Target, 5-formyltetrahydrofolate cyclo-ligase from Prevotellaceae: MESKRTVSHNDKSAMRQQMRTAKQQYAEQLPSMSATIVQQLKQRLGGCHTVMAYWPLPDEVDIRPLLDELVKEGNAIILPKVLDDNTMELRRYTSRADLAEGAFHILEPVGEAFTDYHQIDVVLIPGMAFDASGHRLGRGRGYYDRFLVALPHLCKIGVCFPFQRVAEVPAEEHDIIMNEVIS

Starting design, a 64-residue minibinder: NELLDEIRKMLEDKDYDKLKSHKEKYGGSELYDVATQPSNSLEDKKEAKKLVELMYKFIKEVEQ

Structure prediction before any mutation:
Amino acid sequence: MESKRTVSHNDKSAMRQQMRTAKQQYAEQLPSMSATIVQQLKQRLGGCHTVMAYWPLPDEVDIRPLLDELVKEGNAIILPKVLDDNTMELRRYTSRADLAEGAFHILEPVGEAFTDYHQIDVVLIPGMAFDASGHRLGRGRGYYDRFLVALPHLCKIGVCFPFQRVAEVPAEEHDIIMNEVIS
Amino acid sequence: NELLDEIRKMLEDKDYDKLKSHKEKYGGSELYDVATQPSNSLEDKKEAKKLVELMYKFIKEVEQ
Repeated sequence: MESKRTVSHNDKSAMRQQMRTAKQQYAEQLPSMSATIVQQLKQRLGGCHTVMAYWPLPDEVDIRPLLDELVKEGNAIILPKVLDDNTMELRRYTSRADLAEGAFHILEPVGEAFTDYHQIDVVLIPGMAFDASGHRLGRGRGYYDRFLVALPHLCKIGVCFPFQRVAEVPAEEHDIIMNEVIS
Repeated sequence: NELLDEIRKMLEDKDYDKLKSHKEKYGGSELYDVATQPSNSLEDKKEAKKLVELMYKFIKEVEQ
């Protein structure tokens, strides 16, 4: 007895738990997977000047070496900072001094505010799962979906481990769609 | 919530090894997910905040 066309929250929760389990199963391989994905990202980001990225959680693709290299090459790296339950703003990343430990002992960007959103060439977006149609299952907070609704023309690149590619992500009407997924 | 139950039991048992392992793998990120997931109850969100503080405090006290 499946839901009709509407995705249930139980389907999303089940997939998130499946991915949490997979990350534990592959834990020893995450660093080598990250290194391979970083090389793919380096190639893909050729010609991009301003990149909106993410600061990785321990169980996300570790793009920190990529971000540091891009900064060293003179590129603008922009990271999201969560302000409250519904909103986030963007902050420039130039060095570890632009990060501070925030709630739940997670590093947050504290650098110079960045508001020239239309200058962003590409957005690197983490997620729990991605499918071939570009659907993304996030951690369930909706921050990217709400932030990017005003910027529909930005190129959105989902970044994930190979095992996070699934046949079909439970998607809802308001979910953002990735232009590309790199794993 | 299964994660909250696991962390709560580790704290009740004063199980430093398991709590330290969790902190090294995830930091606060999994409890943050519980606290920020819209579908979770307010009670679970509040407990996630409490448990992350207790876990970090306990580990710090043991390591001093």

The site on the target combined a largely nonpolar patch (F104, H105, I106), several arginines (R20 on a helix, R139 and R141 in a loop), and a mixed surface formed by helical Q24 and the loop residues L57, P58 and D59. The binder met it mainly with helices 3 and 4. All structures and binding effects here were computed, not measured. Each mutant was made from the running best and compared with it.

Owing to Y56→H in helix 4, the predicted complex weakened greatly. Both rings rested against target H105, so the contact itself survived. The smaller, more polar histidine may simply have covered it less well.

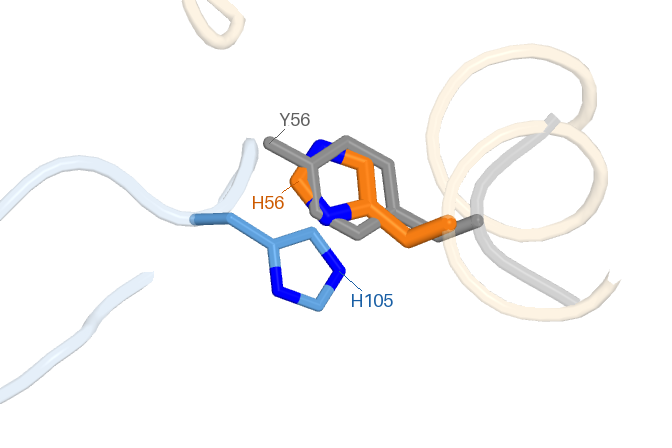
Y56→H beside target H105, with the old side chain gray, the new one orange and target residues blue. Dashes in these pictures mark polar contacts in a single prediction; a bond that most other predictions lack is treated as absent in the text.

Q37→N, in the loop after helix 3, was expected to leave the complex about as strong as before. Glutamine lay against target G140, while the shorter asparagine hardly reached it, suggesting that this contact mattered little. The edit was not kept.

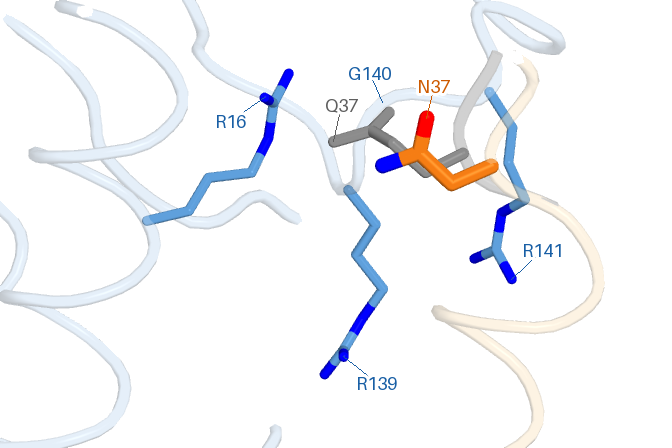
Q37→N with target R16, R139, G140 and R141.

Predicted binding after A48→G in helix 4 was sharply reduced. Alanine had only grazed target F104, yet the mutant could not be placed reliably on the target. Glycine's flexibility may have destabilized the helix facing that patch.

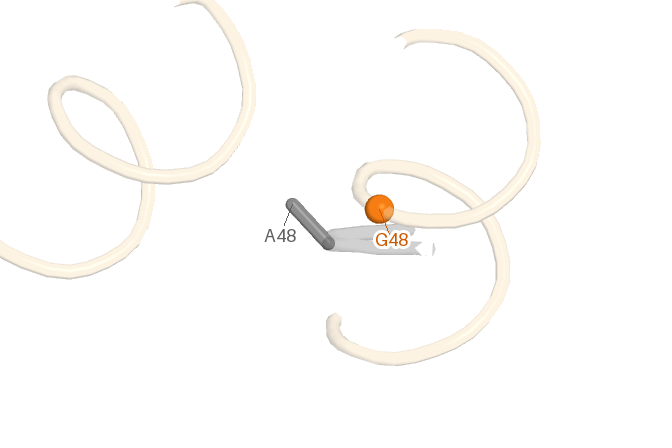
A48→G, with no target residue near enough to draw.

The helix 3 mutant S29→K was classed as affinity-reducing in the prediction. Serine had fitted against target L57. Lysine gave that up and brought a positive charge near target R139, which probably repelled it.

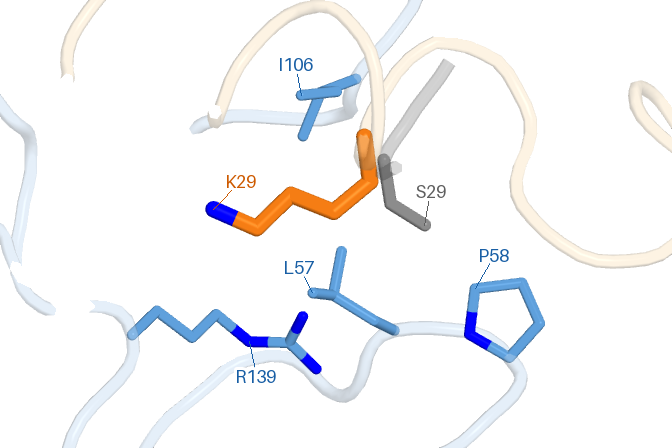
S29→K with target L57, P58, I106 and R139.

The model estimated that H22→Y and K49→Q together boosted binding, and this mutant replaced the start as the running best. In helix 2, histidine had made no lasting contact, and tyrosine only brushed target R20. In helix 4, glutamine lay against target F104 as lysine had.

Elsewhere, binder E6 gained a salt bridge to target R20, binder T36 gained a hydrogen bond to target R141, and binder E30 no longer sat near the like charge of target D59. A neutral side chain may have suited the aromatic patch better, but neither edit was tried alone, so the credit could not be divided.

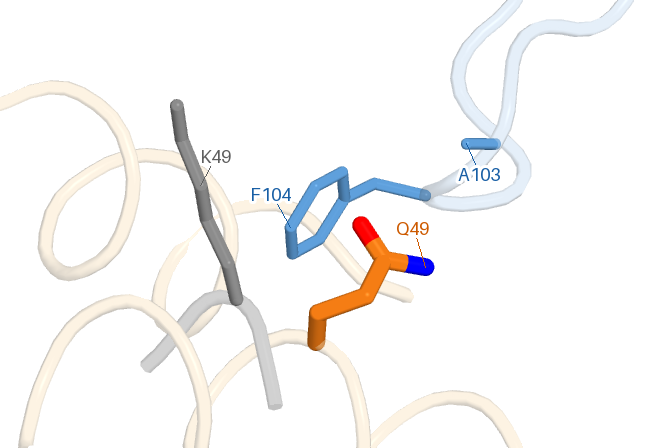
K49→Q with target A103 and F104.

With D33→E in helix 3, the modelled complex weakened. Glutamate kept aspartate's salt bridge to target R139 and added one to R20. However, R20 lost its bridge to binder E6 and its packing with binder E30, and binder Y26 came off target D59. The longer acid seemingly disturbed more than it added.

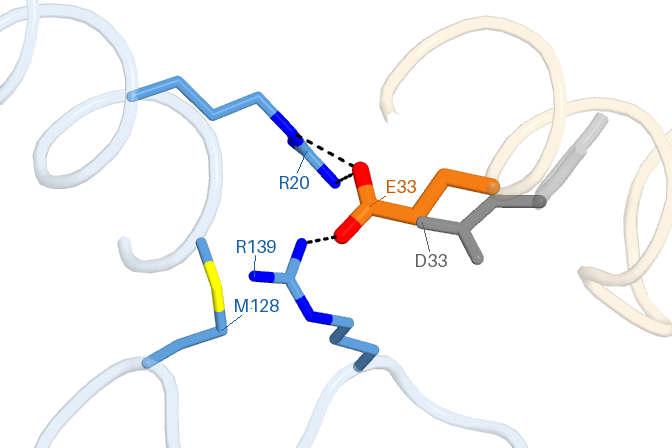
D33→E with target R20, M128 and R139.

E24→D with Y56→S was expected to weaken the complex greatly. Binder E24, in helix 2, had only skimmed target P58, whereas Y56 had leaned on target H105. No dependable bound arrangement emerged for the mutant. Losing the tyrosine was a plausible cause, given Y56→H, although the pair did not isolate it.

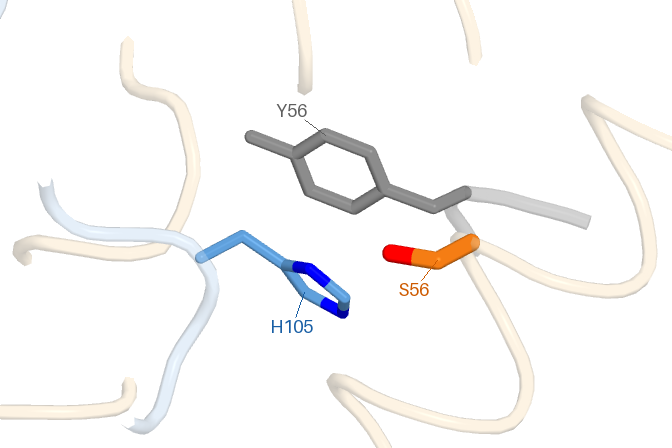
Y56→S beside target H105.

Binding after V52→A in helix 4 was predicted to fall steeply. Alanine still touched target F104, but presumably buried less of the ring than branched valine had. The hydrogen bond from binder T36 to target R141 also disappeared.

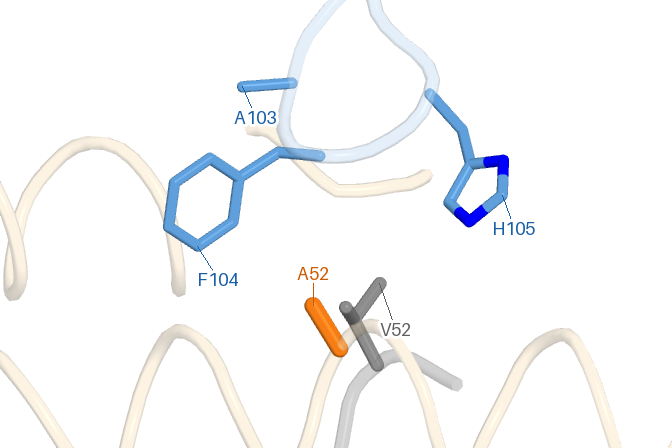
V52→A with target A103, F104 and H105.

The computed classification for V52→F was affinity-reducing. Phenylalanine kept the contact with target F104 and reached H105 too, while binder Q37 gained a hydrogen bond to the backbone of target R139. These gains did not explain the loss, though the ring may have been too bulky to sit comfortably.

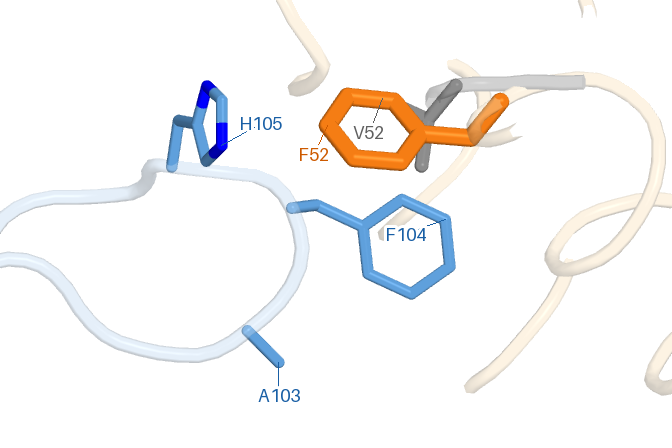
V52→F with target A103, F104 and H105.

By the model's estimate, Y26→A with D33→W greatly diminished binding. In helix 2, tyrosine had rested on target D59, while alanine scarcely reached target P58. Tryptophan spread across target R16, R20 and R139 and hydrogen-bonded to the R139 backbone, but could not replace aspartate's salt bridge. The missing ring, the missing charge or both could have been responsible.

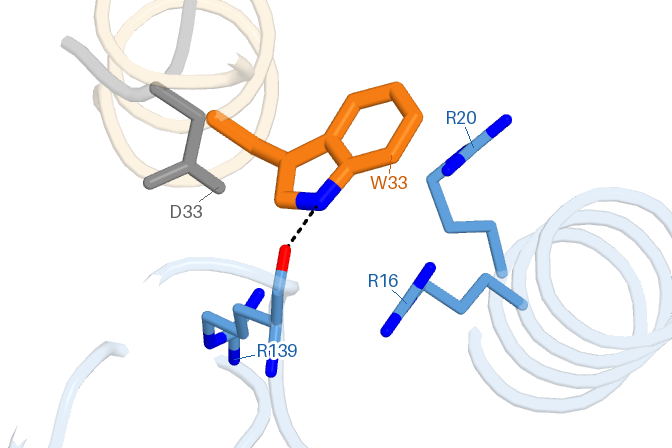
D33→W with target R16, R20 and R139.

Owing to A35→G and T36→E in helix 3, the predicted complex became much weaker, and the binder shifted on the target. Position 35 traded packing on target F104 for a backbone hydrogen bond to target R141. Glutamate stayed against R141, bonding through its backbone where threonine had used its side chain, and also hydrogen-bonded to target Y143.

New contacts formed elsewhere, including a salt bridge from binder D33 to target R20. As with D33→E, though, binder E6, Y26 and E30 lost contacts, so the shift may have cost more than it gained.

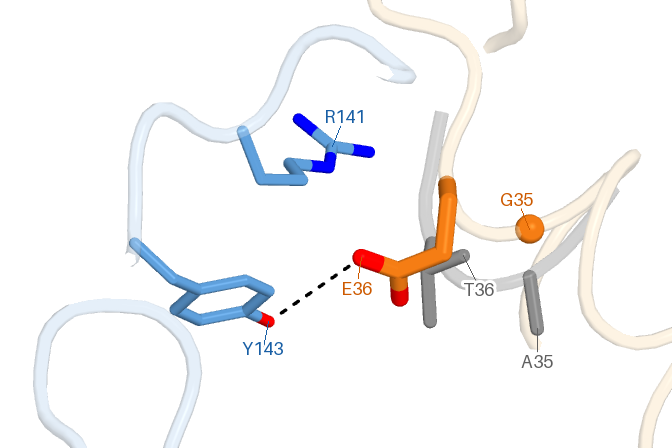
T36→E and A35→G with target R141 and Y143, the old binder laid onto the new pose.

A35→G alone was expected to weaken the complex. Alanine's methyl group had sat against target F104, and glycine was left almost out of contact, perhaps loosening the helix too. The loss was smaller than for the pair, suggesting that T36→E had added harm in that combination.

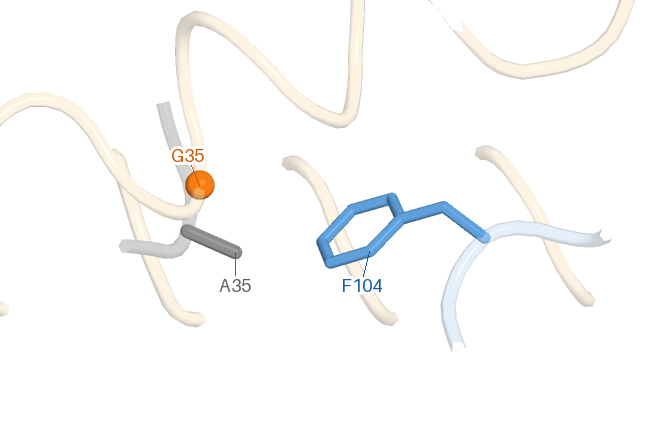
A35→G beside target F104.

Modelled binding after V52→W was severely reduced. Valine had nestled against target F104, but with tryptophan the binder found no convincing placement. Taken with alanine and phenylalanine, this pointed to a space suited to roughly valine's size.

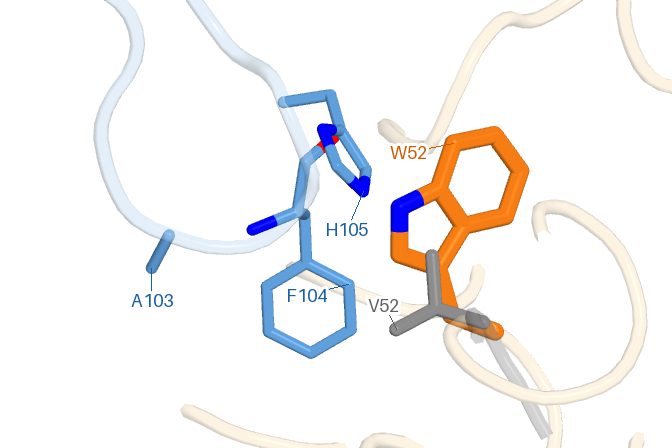
V52→W with target A103, F104 and H105.

The helix 2 mutant K25→L was predicted to be affinity-enhancing and became the running best. Lysine had made only glancing contact with target A27, P58 and D59. Leucine settled against target Q24, and its backbone hydrogen-bonded to that of target D59. A compact nonpolar side chain probably let the helix seat more closely than a long, charged one did.

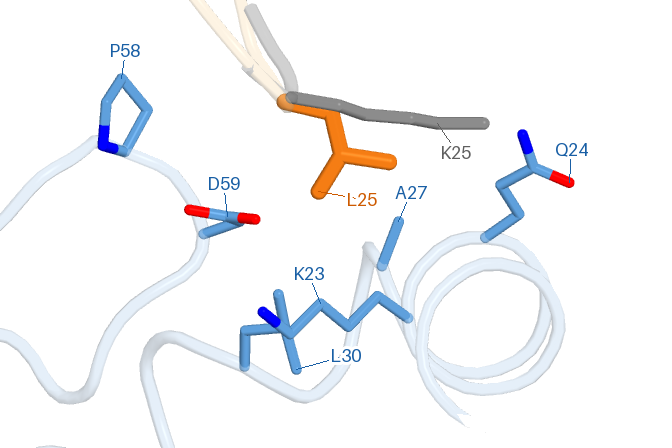
K25→L with target K23, Q24, A27, L30, P58 and D59.

The model estimated that D17→E with L25→K diminished binding. Neither acid at position 17 in helix 2 engaged the target consistently. Restoring lysine removed leucine's packing on target Q24 and the backbone bond to target D59, and binder Y26 lost its packing and hydrogen bond with target R20. Since K25→L alone had helped, its reversal was the likely cause.

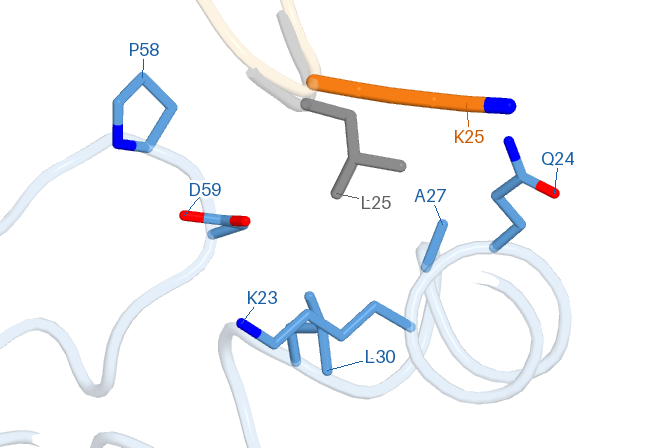
L25→K with target K23, Q24, A27, L30, P58 and D59.

With A35→L, the computed complex weakened greatly. Leucine touched target F104 as alanine had, but binder Y26 lost its hydrogen bond to target Q24, and binder D33 lost its backbone bond to target R141. The extra bulk may have propped the binder away from those partners.

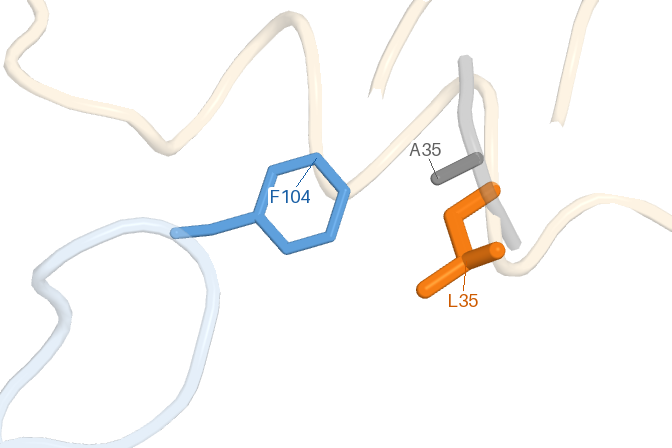
A35→L beside target F104.

The best design overall carried H22→Y, K25→L and K49→Q. It was predicted to bind far better than the start, with a confidently modelled interface.

Final design: NELLDEIRKMLEDKDYDKLKSYKELYGGSELYDVATQPSNSLEDKKEAQKLVELMYKFIKEVEQ

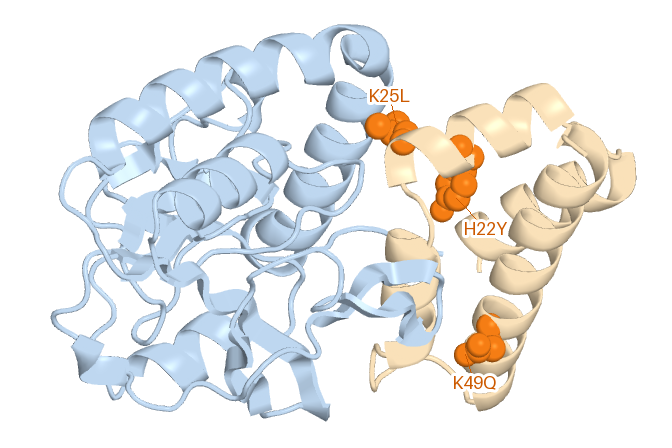
The whole final complex, with the target pale blue, the binder pale orange and the side chains changed by H22→Y, K25→L and K49→Q as orange spheres.

For this target, the predictions favored a close fit around F104, supplied by binder L31, Y32, A35, Q49 and V52. Size appeared critical: alanine at 35 and valine at 52 beat both smaller and larger replacements. Beside target H105, tyrosine was preferred at binder position 56, with binder E53 adding a hydrogen bond. Binder Q49 and Y22 were supported only as a pair, and L31 and Y32 were never varied.

Toward the arginines, the favored design offered acids and a small hydroxyl: binder E30 for target R20, the short D33 for target R139, and T36 for target R141. On the mixed surface, the predictions favored small S29 against target L57, and nonpolar L25 beside aromatic Y26 against target Q24 and D59. They argued against lysine at binder positions 25 and 29, glycine at helical positions 35 and 48, a longer acid at 33, and extra bulk facing target F104, even where a larger side chain made new contacts.